Side-chain swaps in an antibody against the KH domain of ribosomal protein uS3

Our target was the type-2 KH domain of uS3, a protein of the small ribosomal subunit, from Methanospirillum hungatei JF-1. The site spanned two helical stretches, the glycine-rich loop between them, and a neighbouring strand.

The target had this sequence: VERHLGHELKRAGYGGMDLIRTPLGTQVTIFAEKPGIVIGKGGKVVRTLTQDLATTYGVESPQIEVQQVD

The binder, an antibody Fv, started as: VH: QVQLQQSGPRLVRPSQTLSLTCAISGDSVSSSVIFWSWIRQSPSRGLEWLGRTYRIISRYDDYAVSVKSRITVNPDTSRNQFTLQLNSVTPEDTALYYCARVGFTPDDPPGAFDYWGQGTLVTVSS VL: QSALTQPASVSGSPGQSITISCTGTSSNIGDTDLVSWYQQHPDKAPKVLLYEVNKRPSGVSSRFSGSKSGNTASLTISGLQAEDQADYHCSSYDDDDEAVFGGGTKLTVL

Predicted complex (target, then binder):
Amino acid sequence: VERHLGHELKRAGYGGMDLIRTPLGTQVTIFAEKPGIVIGKGGKVVRTLTQDLATTYGVESPQIEVQQVD
Amino acid sequence: QVQLQQSGPRLVRPSQTLSLTCAISGDSVSSSVIFWSWIRQSPSRGLEWLGRTYRIISRYDDYAVSVKSRITVNPDTSRNQFTLQLNSVTPEDTALYYCARVGFTPDDPPGAFDYWGQGTLVTVSS
Amino acid sequence: QSALTQPASVSGSPGQSITISCTGTSSNIGDTDLVSWYQQHPDKAPKVLLYEVNKRPSGVSSRFSGSKSGNTASLTISGLQAEDQADYHCSSYDDDDEAVFGGGTKLTVL
């Protein structure tokens, strides 16, 4: 999962991720220098990432949050 | 079942601030996967996107260039609603104002405004 | 000036097919799949008919279809019915991720 995110989010300045199980699913925090690029036009990038986490990597009910880092 | 209910005044005088509220049921204004948006409609300009607020990053707002200097969109978590404030209005701001959402979960139609408020006709006149 | 160009009006008879065009640029139509269409009856809010060029939300009739060629997206309504008389708006996103709309098309069913 982390290698995939590092590749797909290189332009965003990917700085890592955190996974926390919650009652509603899995909270996925993505750290990036440019959060707008992680979200993408119309939210399409983050939507695609959410689908990939659920289907390809088996993350249960992923909920993505982005935090800006320097 | 998501519903968006609008409220606010129908008449605003020039130079004053237009303020509208969109109350949300069946969803949360704090959702990290939704853009909460304001759109207005007039005969001369058609549908015009004004701006949005969202929580996926530490609160981030985007505003249309045409109104950027005068607009604020604020979420209110305690009342599960969000507001539009448009400062220094002129008669050109007379329009039918809508709140709407764009969701970006796998079940949401990408980029589409799939739920709309009922609309509020605001007249800016002396 | 709308960022997307639509004809001001179109008309058709019951049972016919009609097509509404939505022309933009490579950045807001040609190179993106985020094209949506909305139907708006008088005094009602817009209702999404299509998203991602040609996909229908649940509950939208298969009489509505979409396509895109170059910088022009198209909405086609087949088997035209009286209830299809409404305004139709296309939408996409520009380079600044602002949502943009066409000027709207009034469909009259004769």

Numbering runs sequentially along each chain. Antibody residues are labelled heavy or light, and all others belong to the target. Every structure and outcome here was predicted, with no binding measurements behind it.

At the start, the heavy chain covered Ile39 and Val46, paired with the strand at Val66, and met Arg47 with the backbone of CDR-H3. The light chain gathered around Lys41.

The first candidate changed heavy Val102 to Thr, light Asp33 to Asn and light Leu34 to Ile. The valine had grazed Gly42, the aspartate had formed a salt bridge with Lys44, and the leucine had rested against Lys41. It scored below the start and was dropped. No reliable pose emerged, so the missing charge was only a possible cause.

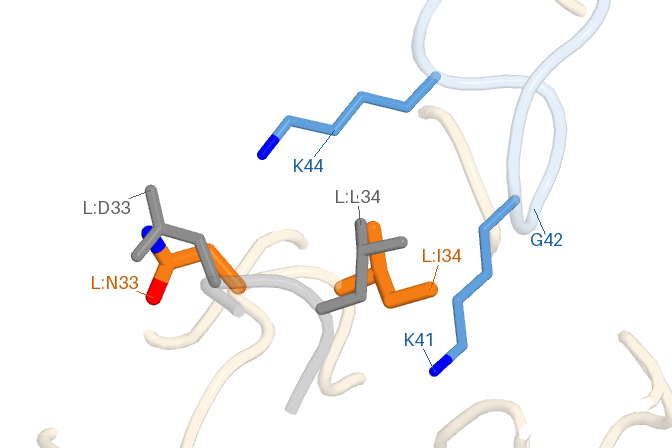
Light Leu34 to Ile and light Asp33 to Asn, old side chains gray and new orange, with target Lys41, Gly42 and Lys44 in blue. In every panel, a dashed line is a polar contact in that particular model; some don't hold up in repeat predictions, and the text doesn't count them.

Next came heavy Val33 to Tyr, at a CDR-H1 position with no lasting target contact. The modelled interface improved greatly, making this the best design so far. The tyrosine lay against Thr50 and Gln63 and hydrogen-bonded to Thr50 and the Ile64 backbone, apparently spanning a gap that valine could not. Heavy Ser32 also gained a hydrogen bond to Gln63, and light Asp95 a salt bridge to Lys41.

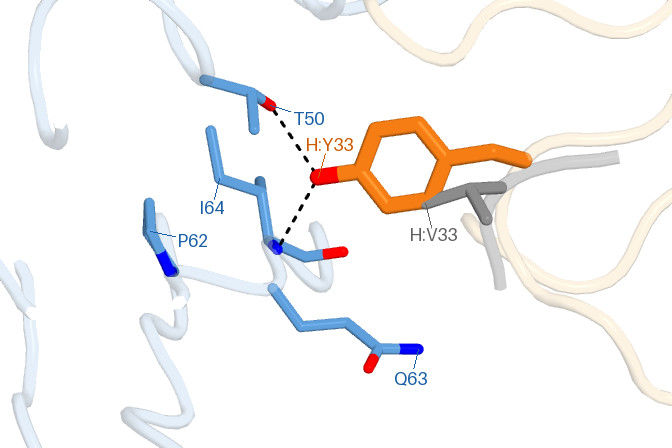
Heavy Val33 to Tyr, with target Thr50, Gln63 and Ile64.

On that background came heavy Ile57 to Gly, heavy Pro110 to Leu and light Asp97 to Glu. The isoleucine had touched Pro35 and Ile39, the proline Arg47, and the aspartate Lys41 and the Gly42 backbone. This candidate scored above its parent, and all three swaps were kept. The leucine reached Lys44 as well as Arg47, and the glutamate met Gly40 and Lys41. Heavy Tyr60 settled against Pro35, perhaps using room left by the glycine, although the recent bonds to Thr50 and Gln63 disappeared. No single swap could take the credit.

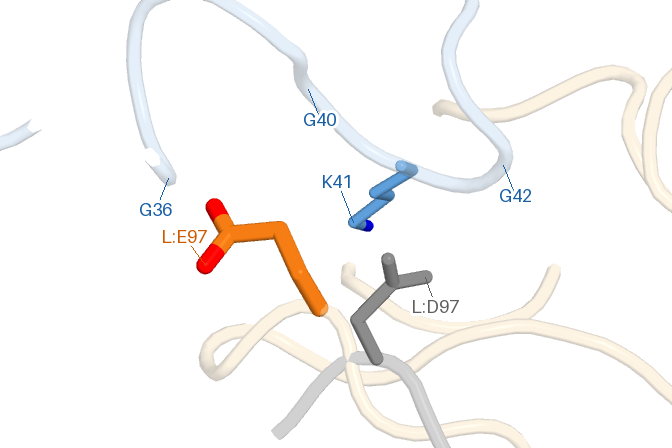
Light Asp97 to Glu, with target Gly40, Lys41 and Gly42.

Heavy Val102 to Ala trimmed a CDR-H3 residue that by now made no consistent contact. The candidate scored about level with the best design so far and was not kept. Alanine did not engage the target either, suggesting that the extra bulk mattered little.

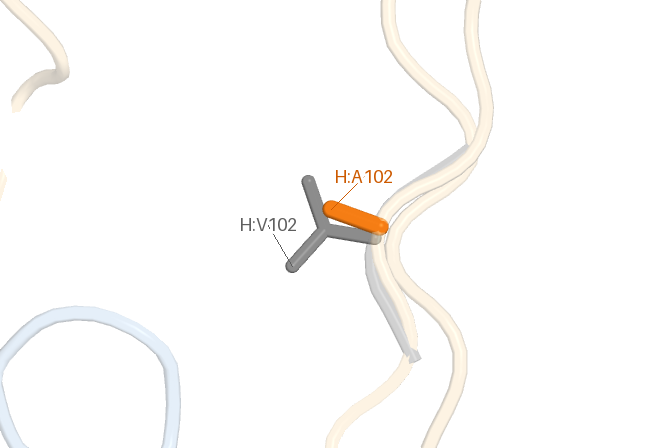
Heavy Val102 to Ala, with no target residue near enough to draw.

Another candidate combined heavy Phe35 to Ile, heavy Thr105 to Gln and heavy Leu110 to Trp. The phenylalanine had covered Ile39, Gly42 and Gly43, the threonine's backbone had bonded to Arg47, and the leucine had touched Lys44 and Arg47. The modelled interface deteriorated. Glutamine and tryptophan preserved their positions' contacts, but isoleucine missed Gly43, as did heavy Phe104. A flat ring may suit the exposed backbone of glycines better than a branched chain.

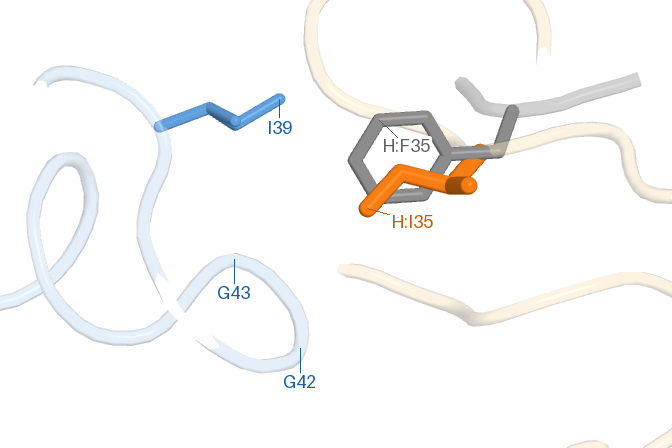
Heavy Phe35 to Ile, with target Ile39, Gly42 and Gly43.

Heavy Tyr60 to Phe was tried with heavy Phe104 to Met and heavy Leu110 to Ile. The tyrosine had touched Pro35 and bonded to the backbones of Val66 and Gln68, the phenylalanine had met Ile39 and Gly43, and the leucine Lys44 and Arg47. The result scored below the best design so far. Isoleucine kept both contacts, but methionine lost Ile39, and heavy Phe60, lacking a hydroxyl, made neither hydrogen bond. Either loss could have contributed.

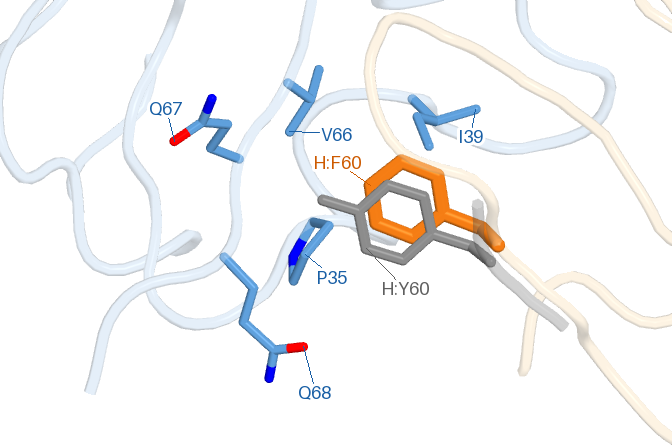
Heavy Tyr60 to Phe, with target Pro35, Val66 and Gln68.

Then came heavy Ile56 to Val, light Asp94 to Glu and light Glu97 to Asp. The isoleucine had nestled among Ile39, Val46, Glu65 and Val66, the aspartate had brushed Lys41, and the glutamate had met Gly40 and Lys41. The modelled interface held about steady, and the swaps were left behind. Valine lost Val46 but retained the backbone pairing with Val66, while light Asp95 regained its salt bridge to Lys41, possibly offsetting the losses.

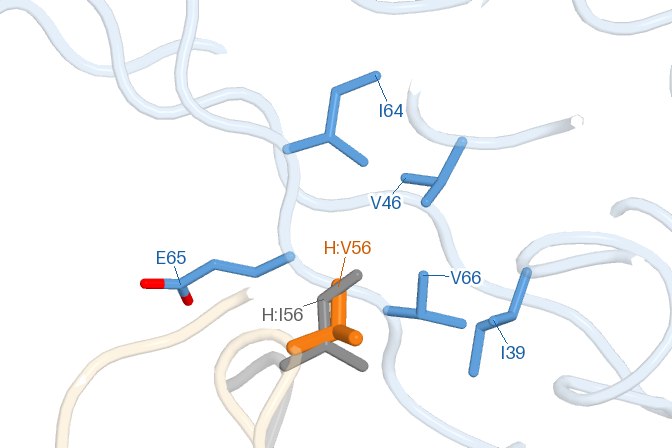
Heavy Ile56 to Val, with target Ile39, Val46 and Val66.

The following candidate carried heavy Pro106 to Gln, heavy Gly111 to Ser and light Thr32 to Tyr. The proline's backbone had bonded to Arg47, while the glycine had skimmed Gly42 and the threonine Lys41. It scored far below the best design so far. Serine added a hydrogen bond to Gly42 and tyrosine leaned on Lys41, yet heavy positions 106 and 108 both lost their bonds to Arg47. Replacing a proline and a glycine may have reshaped CDR-H3.

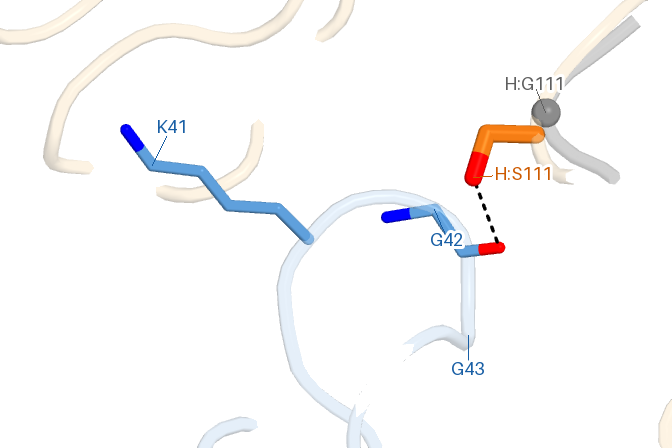
Heavy Gly111 to Ser, with target Lys41, Gly42 and Gly43.

Heavy Tyr33 to Met, heavy Tyr54 to Ile and heavy Ile56 to Phe went in together. The first tyrosine had touched Val46 and bonded to Ile64, the second had rested on Ile39, and the isoleucine had lain between the helices and strand. The modelled interface deteriorated sharply. Phenylalanine added contact with Ile64, but methionine made no stable contact and heavy Ile54 scarcely reached Ile39. Losing the tyrosines plausibly outweighed any added packing.

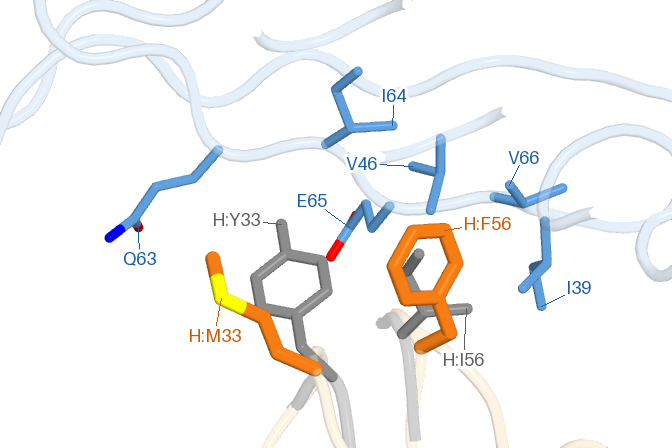
Heavy Ile56 to Phe and heavy Tyr33 to Met, with target Ile39, Val46 and Ile64.

Heavy Phe104 to Arg, on its own, replaced the ring lying on Ile39 and Gly43. This scored far below the best design so far. The arginine only grazed Arg47, and hydrogen bonds from heavy Tyr60 to Gln68 and heavy Pro106 to Arg47 vanished. The swap probably cost hydrophobic packing while bringing positive charge to an already positive surface.

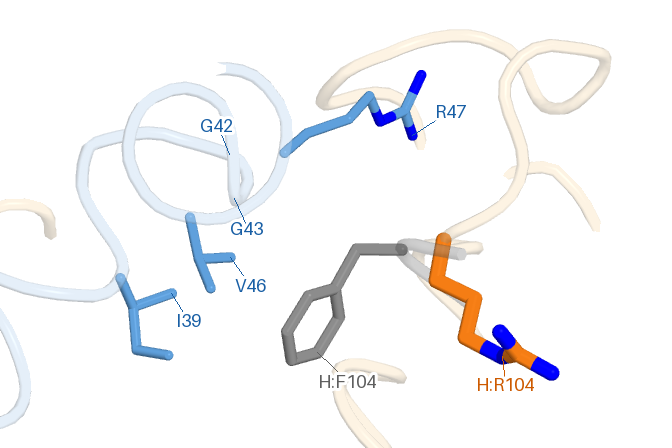
Heavy Phe104 to Arg, with target Ile39, Gly43 and Arg47.

Heavy Tyr33 to Arg replaced the ring that touched Val46 and bonded to the Ile64 backbone. The candidate scored roughly even with the best design so far, which stayed in place. Arginine gave up Val46 but preserved the bond, suggesting that reaching Ile64 with a hydrogen bond mattered more here than having a ring.

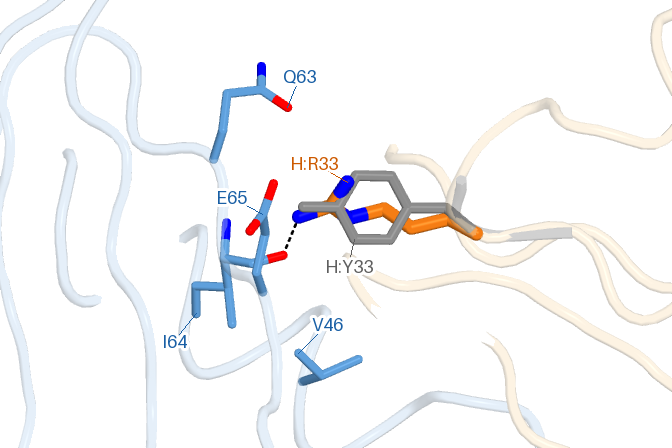
Heavy Tyr33 to Arg, with target Val46, Gln63 and Ile64.

The next swaps were heavy Ile56 to Tyr, heavy Tyr60 to Asp and heavy Gly111 to Asn. The isoleucine and tyrosine had both held the strand at Val66, and the glycine had brushed Gly42. The modelled interface deteriorated severely. Without a dependable pose, contacts could not explain why, though crowding and loss of the ring at heavy position 60 were possibilities.

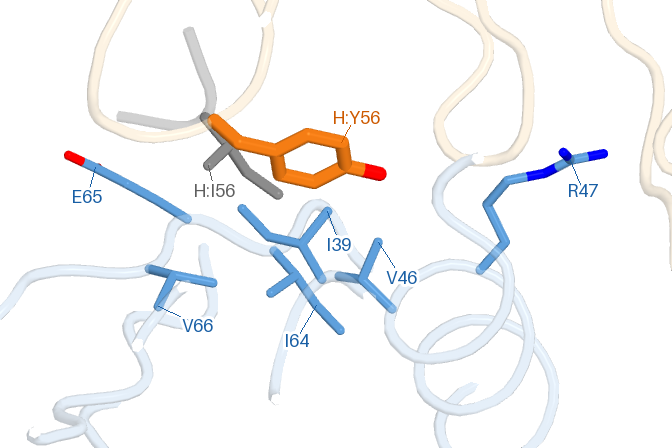
Heavy Ile56 to Tyr, with target Ile39, Val46 and Val66.

Within CDR-H2, heavy Arg55 to Tyr joined heavy Ile56 to Ser and heavy Tyr60 to Phe. The arginine had no regular partner, the isoleucine had touched Ile39, Val46 and the strand, and the tyrosine Pro35 and the strand backbone. Together they scored below the best design so far. Heavy Tyr55 stayed unengaged, serine bonded to Val66 without the hydrophobic packing, and phenylalanine made only glancing contacts. The loop had probably lost some grip at both positions.

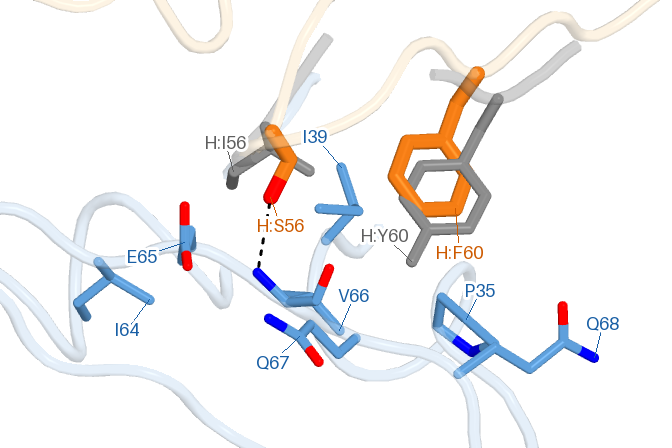
Heavy Ile56 to Ser and heavy Tyr60 to Phe, with target Pro35, Ile39 and Val66.

Heavy Tyr33 to Lys came with heavy Gly57 to Arg and heavy Thr105 to Tyr. The tyrosine had engaged Val46 and Ile64, the glycine had skimmed Glu65, and the threonine's backbone had bonded to Arg47. A large deterioration of the modelled interface followed. The latter two positions kept their contacts, but lysine found no steady partner, and heavy Ile56 lost its backbone pairing with Val66. A loosened hold on the strand seemed the likely cause.

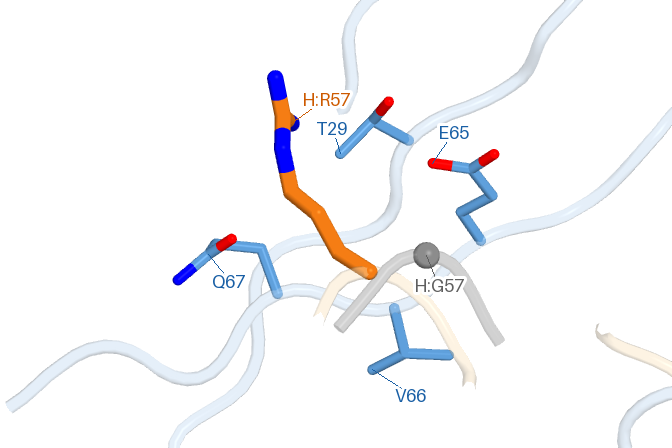
Heavy Gly57 to Arg, with target Glu65, Val66 and Gln67.

Another combination was heavy Ile56 to Leu, light Ser27 to Glu and light Asp94 to Gln. The isoleucine had contacted Ile39, Val46, Glu65 and Val66, the serine's backbone had bonded to Lys41, and the aspartate had brushed that lysine. This candidate scored above the best design so far and replaced it. Leucine retained Ile39, Val46 and the Val66 pairing, and both light positions kept their contacts. Heavy Ser32 and heavy Tyr33 regained their bonds to Gln63 and Thr50, and light Asp96 met Gly36, though some other contacts lapsed. A subtle reseating, or glutamate's charge near Lys41, might have helped, but neither was isolated.

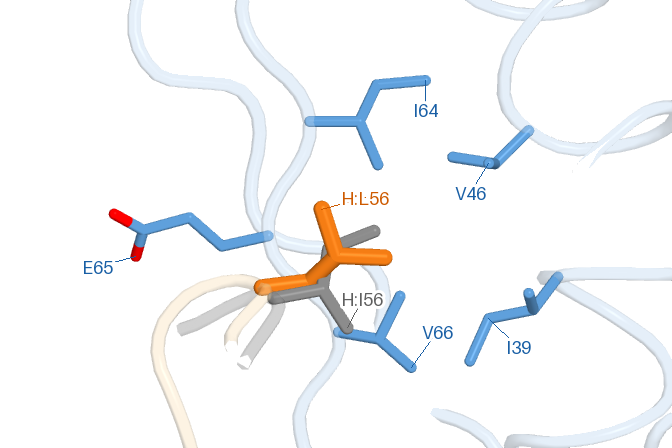
Heavy Ile56 to Leu, with target Ile39, Val46 and Val66.

From there came heavy Ser32 to Leu, heavy Tyr60 to Trp and light Asp95 to Tyr. The serine had bonded to Gln63, the tyrosine had covered Pro35 and bonded to Val66, and the aspartate had grazed Lys41. The modelled interface deteriorated greatly. Leucine still touched Gln63, and tryptophan met Pro35 and Gln68, but neither made a hydrogen bond, and bonds to Thr50 and Gln67 went too. Bulk apparently could not replace those polar contacts.

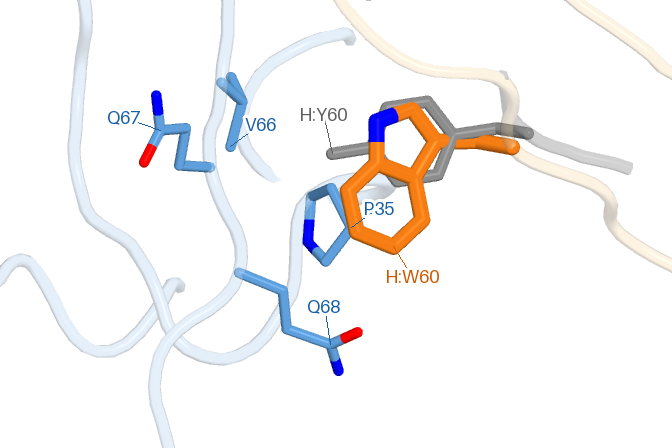
Heavy Tyr60 to Trp, with target Pro35, Val66 and Gln68.

Heavy Thr105 to Gly removed the side chain from a residue whose backbone bonded to Arg47. It scored about the same as the best design so far and was not adopted. The bond survived, suggesting that the side chain was dispensable, although heavy Ser32 lost its bond to Gln63.

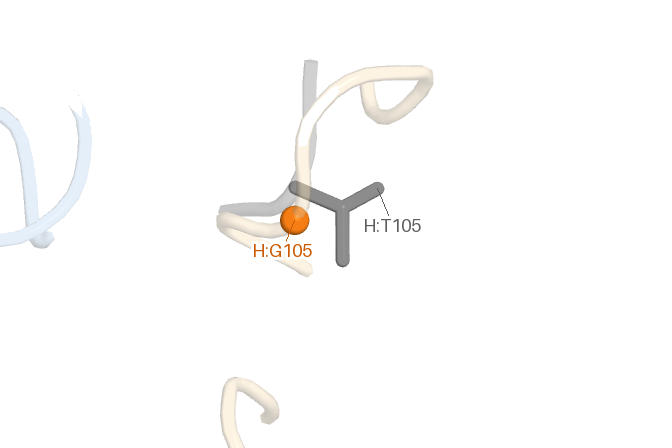
Heavy Thr105 to Gly, with no target residue near enough to draw.

The best design overall therefore carried heavy Tyr33, Leu56, Gly57 and Leu110, with light Glu27, Gln94 and Glu97. It scored far above the start, and its interface was predicted with confidence.

Its sequence was: VH: QVQLQQSGPRLVRPSQTLSLTCAISGDSVSSSYIFWSWIRQSPSRGLEWLGRTYRLGSRYDDYAVSVKSRITVNPDTSRNQFTLQLNSVTPEDTALYYCARVGFTPDDPLGAFDYWGQGTLVTVSS VL: QSALTQPASVSGSPGQSITISCTGTSENIGDTDLVSWYQQHPDKAPKVLLYEVNKRPSGVSSRFSGSKSGNTASLTISGLQAEDQADYHCSSYQDDEEAVFGGGTKLTVL

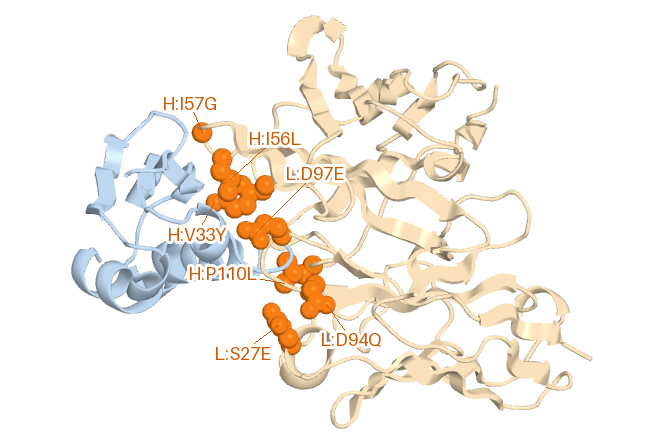
The final complex, with the target pale blue, the binder pale orange, and side chains that differ from the start as orange spheres.

So what did this target want? Along the strand, the predictions favored hydrogen bonds: a long donor at heavy 33 reaching Ile64, which gave the clearest single gain, and both heavy Tyr60 and the backbone of heavy 56 meeting Val66. Over Ile39, Val46 and the loop glycines, they favored an aliphatic side chain at heavy 56 and aromatic rings at heavy 35, 54 and 104, though only the last ring was tested alone. Arg47 was held by the CDR-H3 backbone and heavy Leu110, and Lys41 by light Leu34, light Tyr93 and the backbone of light Glu27.

The predictions argued against arginine at heavy 104. With less certainty, because the swaps came in groups, they also disfavored replacing heavy Tyr60, disturbing heavy Pro106 and heavy Gly111, and removing the negative charge of light Asp33.